Minibinder design against 4-hydroxybenzoyl-CoA thioesterase

Target, 4-hydroxybenzoyl-CoA thioesterase from Alphaproteobacteria: MTFHWQRKVRFRDCDPAGIVFYPRYFEMMNDLVETFFDDAIGWSFGAMHGEDGVGVPMGQIEARFTAPSRLGDMLDWRLTLSRIGGATADLVMVAEGAGARRLRATGTLVCVDVAAMKSCRWPDRIRPRLTEYLEESET

Starting minibinder, 69 residues: HYYFNLNKALLIAAYAFASFFRRDAGDPRISLRPEDLPNGRFAVRFTARYKDKDGKDRRIDAVLRFRAN

Structure prediction before any mutation:
Amino acid sequence: MTFHWQRKVRFRDCDPAGIVFYPRYFEMMNDLVETFFDDAIGWSFGAMHGEDGVGVPMGQIEARFTAPSRLGDMLDWRLTLSRIGGATADLVMVAEGAGARRLRATGTLVCVDVAAMKSCRWPDRIRPRLTEYLEESET
Amino acid sequence: HYYFNLNKALLIAAYAFASFFRRDAGDPRISLRPEDLPNGRFAVRFTARYKDKDGKDRRIDAVLRFRAN
């Protein structure tokens, strides 16, 4: 499956010319990942940290920007997974607006035991939910 | 526990290095990569590739160091 999330470009996202300032896209991507775990996976960041002692930080991210976004644009974000390991997941995030791609990003999430400060396996109840979002061309 | 703050560190690095871009930089590709350092410190490597106004390829490679505690 593909996770979909809409985010309107707000005044605070833009430079004086009304064009989205690049770091604001990374804030949107952080919100997209958090919303994905909360809404699609059913494992909020609050439950991860407070109940399971786990975090899911981004181990790296790369974004390619292809078109500017302007104040008032509605950004249609989508998230899929390209690979799921025992302690990691590779993701793809795309933002589109008015039928045009604005950016495509790839990154790696790492499941981390916070007390031990090292990677740990995805919980058995969580990994099957993540697999539902794998792209069909990668397994 | 710095894992809670890792996404914040990536974001801080993005803001610290965004001033190297003008909004007219062509097709930027931006990469953020954390690296562990000795003594509980870590760094974020910022790499950007873009085209300038004249269509020439440009590259920024920079490192921002943090304390984990």

The site combines a helical surface (target Y22, P23, F26 and E27, with F21 just before it) and an exposed strand (target G59 to F65). The binder's first helix lies across the helical surface, while its first strand pairs with the target strand through the backbones of binder P28, I30 and L32. Every structure and outcome here is a computed prediction, with no affinity measurement behind it.

Each round is compared with the parent sequence, the best design up to that point. Changes always refer to binder residues.

Round 1. R29Q, in the binder's first strand, has a neutral predicted effect. The arginine lies against target E62 and R64, close to the positive charge of R64. Glutamine touches both residues, removes the like-charge pairing and hydrogen-bonds to E62. It may also give up some attraction to E62, leaving no net benefit. The parent sequence stays.

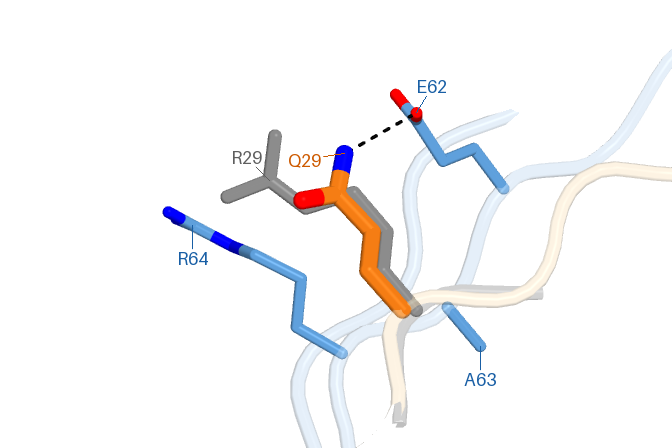
R29Q beside target E62 and R64, with the old side chain gray, the new one orange and target residues blue. Dashes in these pictures mark polar contacts in a single prediction; a bond that most other predictions lack is treated as absent in the text.

Round 2. L11P and R29Y together leave the prediction about level, and neither is kept. Tyrosine 29 makes the same contacts as the glutamine did. In the first helix, proline gives up the leucine's packing on target F26 and E27. Binder N7 and L10 also lose touch with target M58, and binder Y15 loses its hydrogen bond to target E27. That fits proline's tendency to disturb helices, so the contacts do not explain the even outcome.

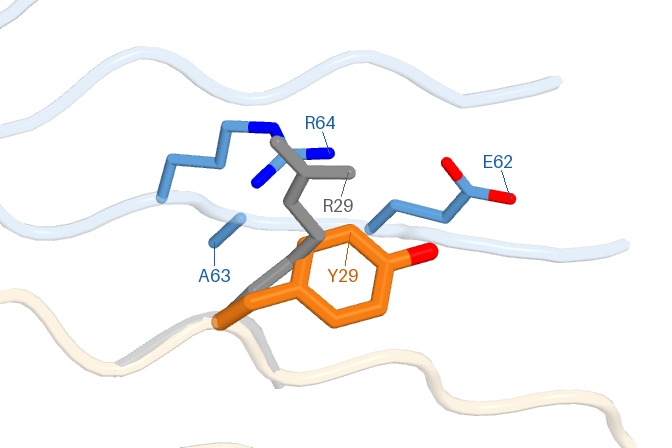
R29Y with target E62, A63 and R64.

Round 3. For R23F with S31D, the predicted effect is negative. In the parent sequence, loop residue R23 touches target A17 and strand residue S31 rests on target E62. The variant cannot be placed on the target with confidence, so its contacts are unknown. Aspartate next to E62 could be repelled, but the loss of the arginine could equally be responsible. Both changes are dropped.

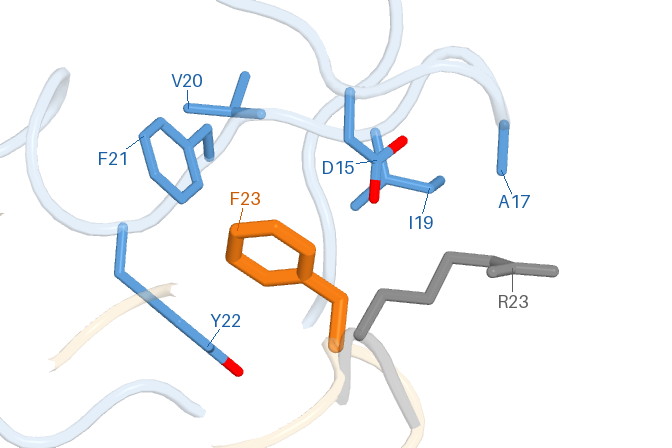
R23F near target D15, A17, I19 and F21.

Round 4. Y15W, in the first helix, is predicted to make no real difference. Tyrosine covers target F21, P23 and E27 and hydrogen-bonds to E27. Tryptophan keeps that bond and the packing on F21 and P23, and reaches target R24. New contacts also appear elsewhere, including binder A14 with target F26. The site seems to accept the larger ring without rewarding it, and Y15 stays.

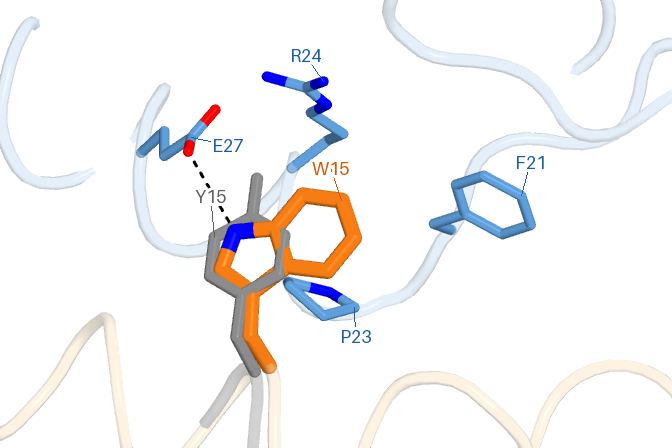
Y15W with target F21, P23, R24 and E27.

Round 5. With R29A, the predicted effect is again neutral. Alanine still touches target R64 but no longer reaches E62. Binder R33 gains contact with target Q60, while binder I30 loses contact with target Y22. Since glutamine and alanine both match arginine, removing the positive charge is apparently not enough to help. The change is set aside.

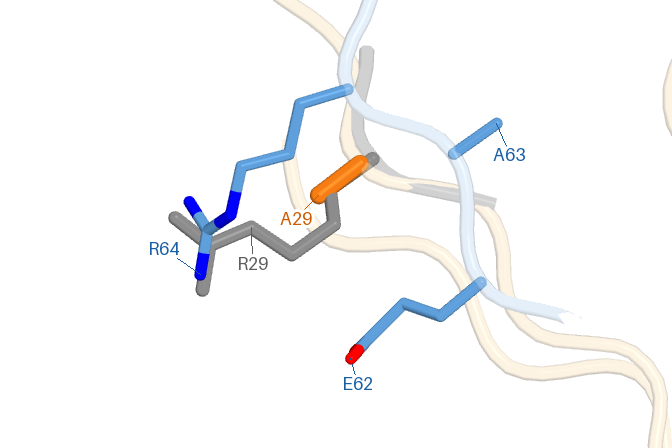
R29A with target E62, A63 and R64.

Round 6. Y2L, near the binder's N terminus, has no appreciable predicted effect. The tyrosine only grazes target M117, and leucine finds no lasting partner. Binder Y3 also leaves M117, and binder R33 meets target Q60. This end of the chain appears to contribute little, and the parent sequence is retained.

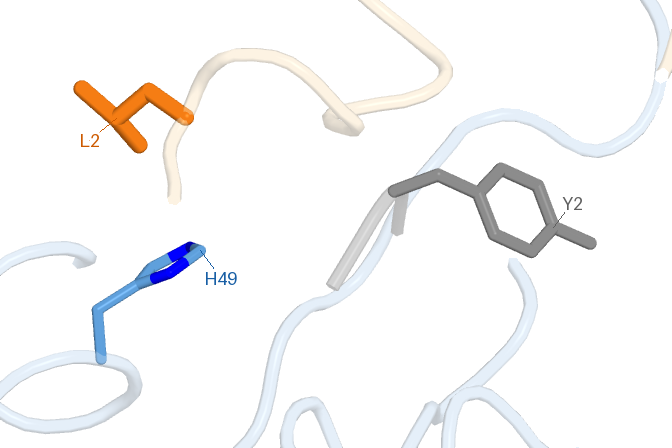
Y2L and target H49, with the old binder superimposed on the new pose.

Round 7. The predicted effect of A25E, in the loop leading into the first strand, is positive. Alanine brushes target Y22, and glutamate makes no persistent contact of its own. Nearby, however, binder D27 forms a salt bridge with target R64. The benefit may therefore be indirect, with the loop settling in a way that brings those opposite charges together. A25E joins the parent sequence.

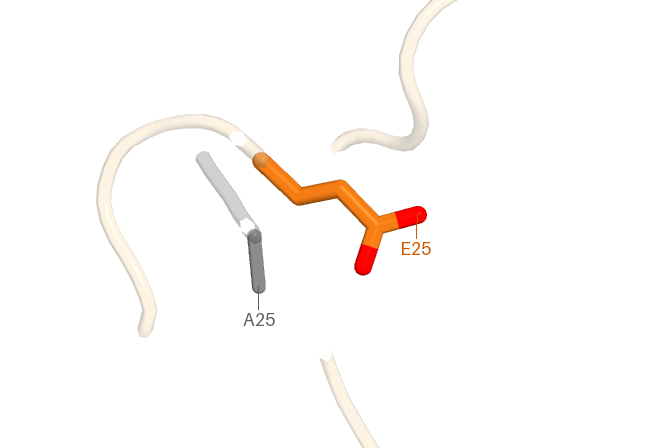
A25E, with no target residue close enough to be drawn.

Round 8. S31Y gives a negative predicted effect and is discarded. Serine sits against target E62, between binder I30 and L32, whose backbones pair with the target strand. With tyrosine there, no reliable model of the complex emerges. A bulky ring may be hard to fit beside the paired strands, though there are no contacts to confirm this.

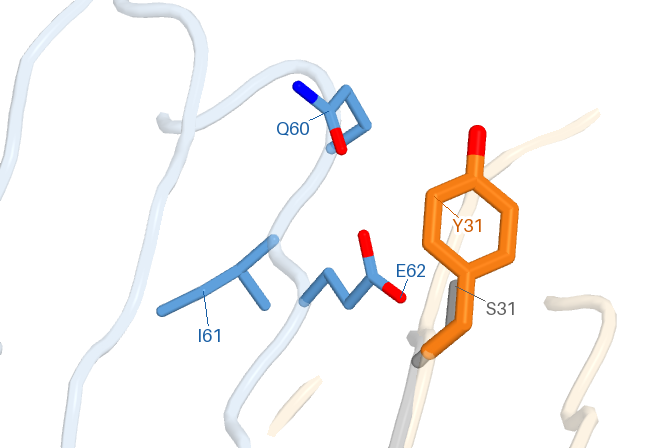
S31Y with target Q60, I61 and E62.

Round 9. For L11F, the predicted effect is negative. Leucine packs on target F26 and E27, whereas phenylalanine lies on E27 and N30 and loses F26. The rigid ring may fit this spot poorly, ending up against polar neighbours. Lost packing alone is an incomplete explanation, since the proline variant also lost it and held level. A new contact between binder Y2 and target M117 does not compensate, and L11 stays.

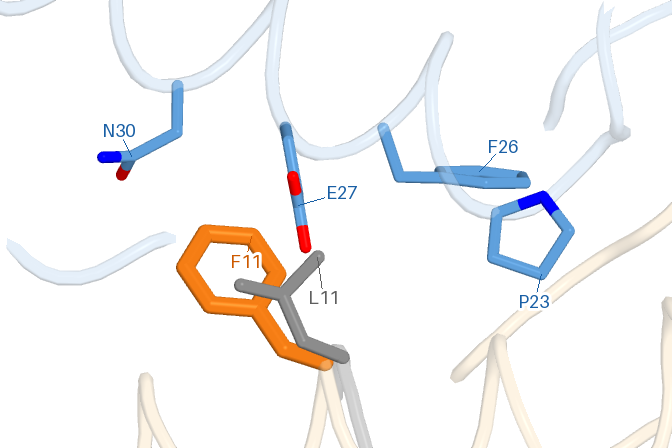
L11F with target P23, F26, E27 and N30.

Round 10. Y3W, R23Y, D27S and I30Y together have a strongly negative predicted effect. In the current parent sequence, Y3 just reaches target P57, R23 forms a salt bridge with target D15 and touches I19, and D27 pairs with target R64. Binder I30 packs among target Y22, F26 and F65, with its backbone bonded to A63. The variant has no dependable bound pose. Removing the salt bridges or crowding that aromatic cluster could be the cause, but no single change can be blamed. None is kept.

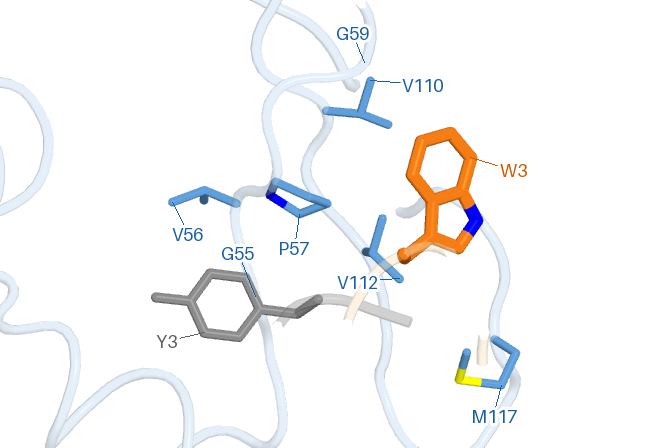
Y3W near target P57, V112 and M117.

Round 11. R29I has a positive predicted effect and is carried forward. Arginine touches target E62 and carries its charge close to R64. Isoleucine packs on both, probably using the nonpolar stems of their side chains. The gain comes even though binder D27 loses its salt bridge to R64. Glutamine, tyrosine and alanine also removed the charge, so isoleucine's branched, strand-favoring shape may be what matters. Those variants lacked A25E, however, which limits the comparison.

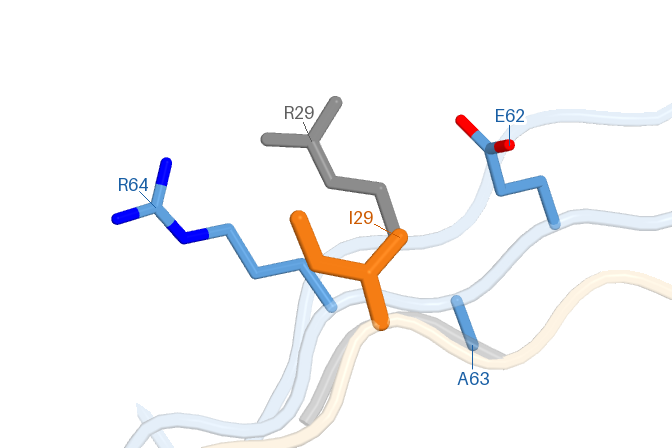
R29I with target E62, A63 and R64.

Round 12. Y15F and P28F are combined, and the predicted effect is positive. Phenylalanine 15 gives up the tyrosine's hydrogen bonds to target R24 and E27 but packs across F21, P23, R24 and E27. At the start of the strand, phenylalanine 28 keeps the proline's backbone bond to target F65 and offers Y22 and F65 a larger, aromatic surface. Binder A18 now touches target Y22, binder F21 makes a backbone hydrogen bond to it, and the salt bridge from binder D27 to target R64 returns. Closer packing around Y22 may explain the gain. Both changes enter the parent sequence.

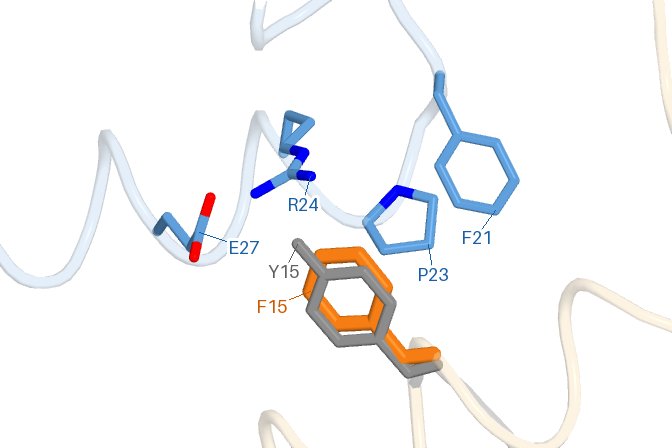
Y15F with target F21, P23, R24 and E27.

Round 13. I12A with F15Y comes out neutral in the prediction. Helix position 12 has no regular target contact with either residue. Restoring tyrosine 15 brings back the hydrogen bond to target E27 but loses R24. Binder A18 also loses target P23, and binder F21 loses target Y22. The even result hints that P28F mattered more than Y15F in round 12, although I12A prevents a clean test. The parent sequence is unchanged.

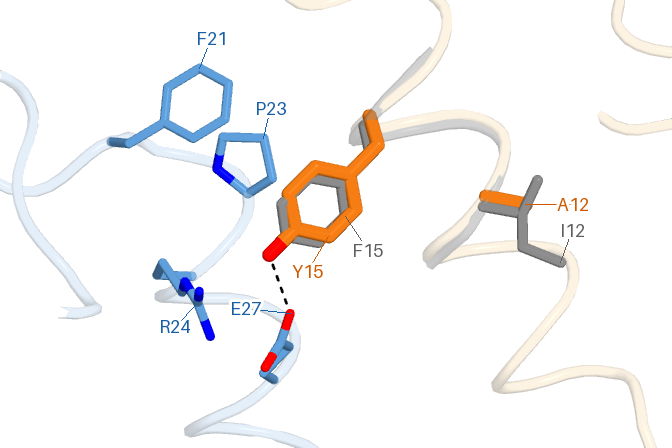
F15Y and I12A, with target F21, P23, R24 and E27.

Round 14. For L11I, A18F, S19R and P34I as a group, the predicted effect is positive. Isoleucine 11 reaches target N30 while holding F26 and E27. Further along the helix, phenylalanine 18 puts a ring where alanine touched target F21, Y22 and P23. Position 19 stays clear of the target. Proline 34 lay on target G59 and Q60; isoleucine keeps only G59 but forms a backbone hydrogen bond with it, plausibly because it has the amide hydrogen that proline lacks. Binder S31 also gains a hydrogen bond to target E62. Fuller packing and longer strand pairing could both contribute, and the credit cannot be divided. All four changes are adopted.

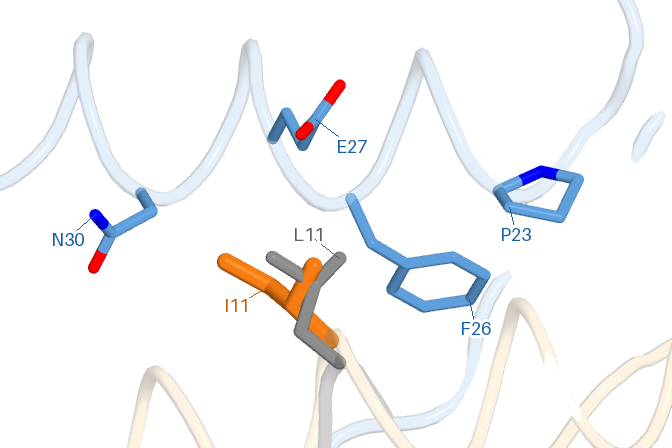
L11I with target P23, F26, E27 and N30.

Round 15. F46A and A68L produce no clear predicted change. Position 46 is in the binder's second strand and position 68 is near its C terminus, and neither engages the target before or after. Binder I11 loses its contact with target F26 at no evident cost. Neither change is kept.

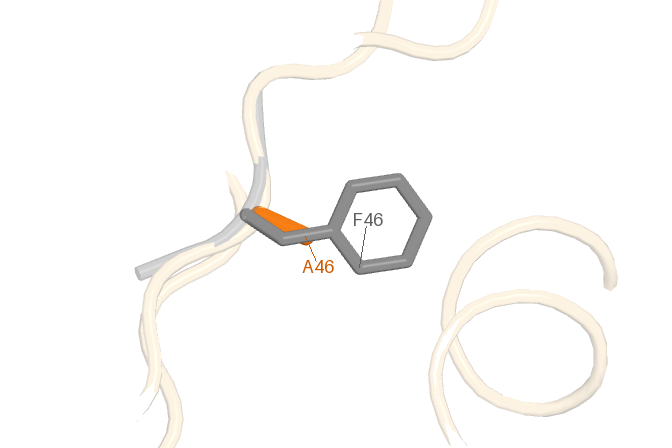
F46A, with no target residue near enough to be shown.

Round 16. The predicted effect of G26Y with S31N is neutral. Loop residue G26 only skims target F65, T66 and A67, whereas tyrosine packs on them and on P68. Asparagine 31 preserves the serine's packing and hydrogen bond with target E62. Binder D27 gains target T66 and binder D24 moves away from the like charge of target D15, while binder E25 loses target P68. The contacts do not show why the added packing brings no gain. The parent sequence stands.

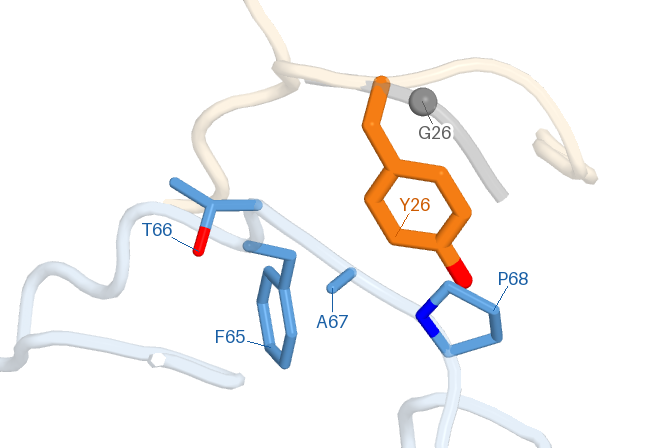
G26Y with target F65, T66, A67 and P68.

Round 17. N69Q leaves the prediction essentially where it is. This conservative change affects the last residue, which has no stable contact with the target in either form. Binder D24 picks up target I19 and binder E25 loses target P68, perhaps reflecting play in that loop. N69 is retained.

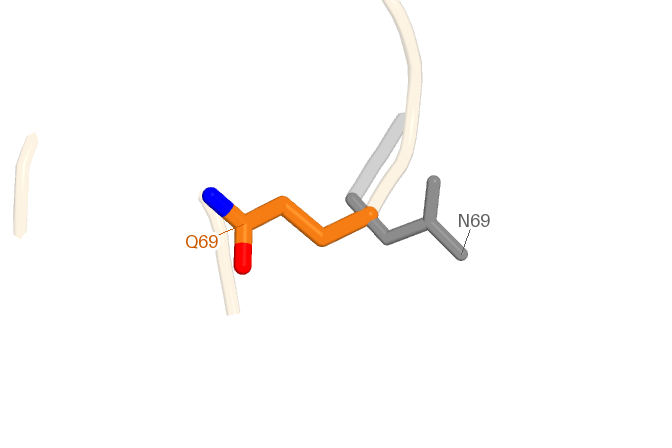
N69Q, with no target residue within drawing range.

Round 18. F42Y, in the second strand, has a neutral predicted effect. Neither ring makes sustained contact with the target, so the added hydroxyl has no apparent partner there. The change is not adopted.

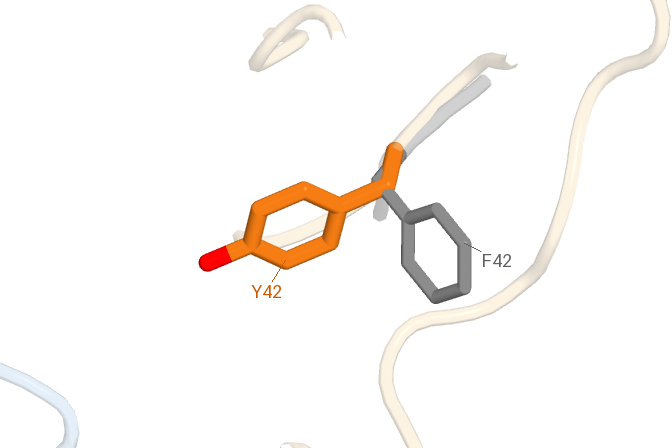
F42Y, with no target residue close enough to appear.

The best design overall comes from round 14 and carries L11I, Y15F, A18F, S19R, A25E, P28F, R29I and P34I. It is predicted to be far better than the start, and its interface is modelled with confidence.

Final sequence: HYYFNLNKALIIAAFAFFRFFRRDEGDFIISLRIEDLPNGRFAVRFTARYKDKDGKDRRIDAVLRFRAN

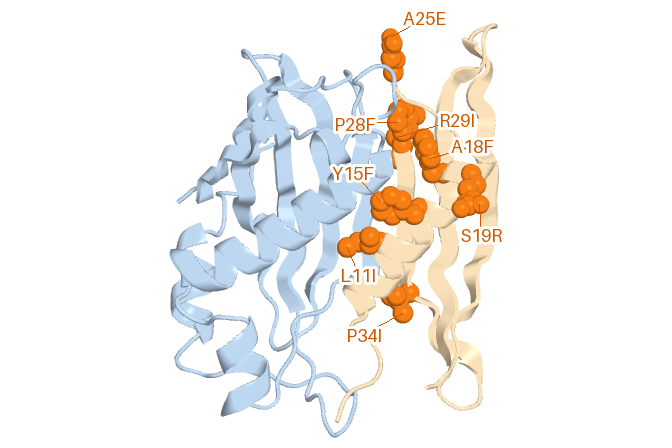
The final complex, with the target pale blue, the binder pale orange and side chains that differ from the start as orange spheres.

Against this target, the predictions favor a binder that pairs with the exposed strand and covers the neighbouring aromatic patch. The backbones of binder F28, I30, L32 and I34 bond to target F65, A63, I61 and G59, respectively. The hydrophobic side chains at binder positions 28, 30 and 32 cover target Y22, F26, I61 and F65 between them. On the strand's other face, isoleucine is the favored residue tried at binder position 29, and a small polar residue, serine or asparagine, suits position 31 beside target E62.

On the binder's helix, the predictions favor a branched aliphatic residue at 11 and an aromatic at 15, where the hydrogen bond to target E27 appears optional. Phenylalanine at 18 fits over target F21, Y22 and P23, though it was tested only in combination. Binder L6, N7 and L10 hold target P57 and M58. Glutamate at binder position 25 seems to help indirectly, and salt bridges join binder D27 to target R64 and binder R49 to target E62.

The predictions argue against phenylalanine at binder position 11 and tyrosine at 31. Aspartate at 31, aromatics at 23, serine at 27 and tyrosine at 30 deserve caution, although they appear only in unfavorable combinations. Changes confined to the chain ends or to positions away from the target bring no predicted benefit, with A25E in the interface loop as the exception.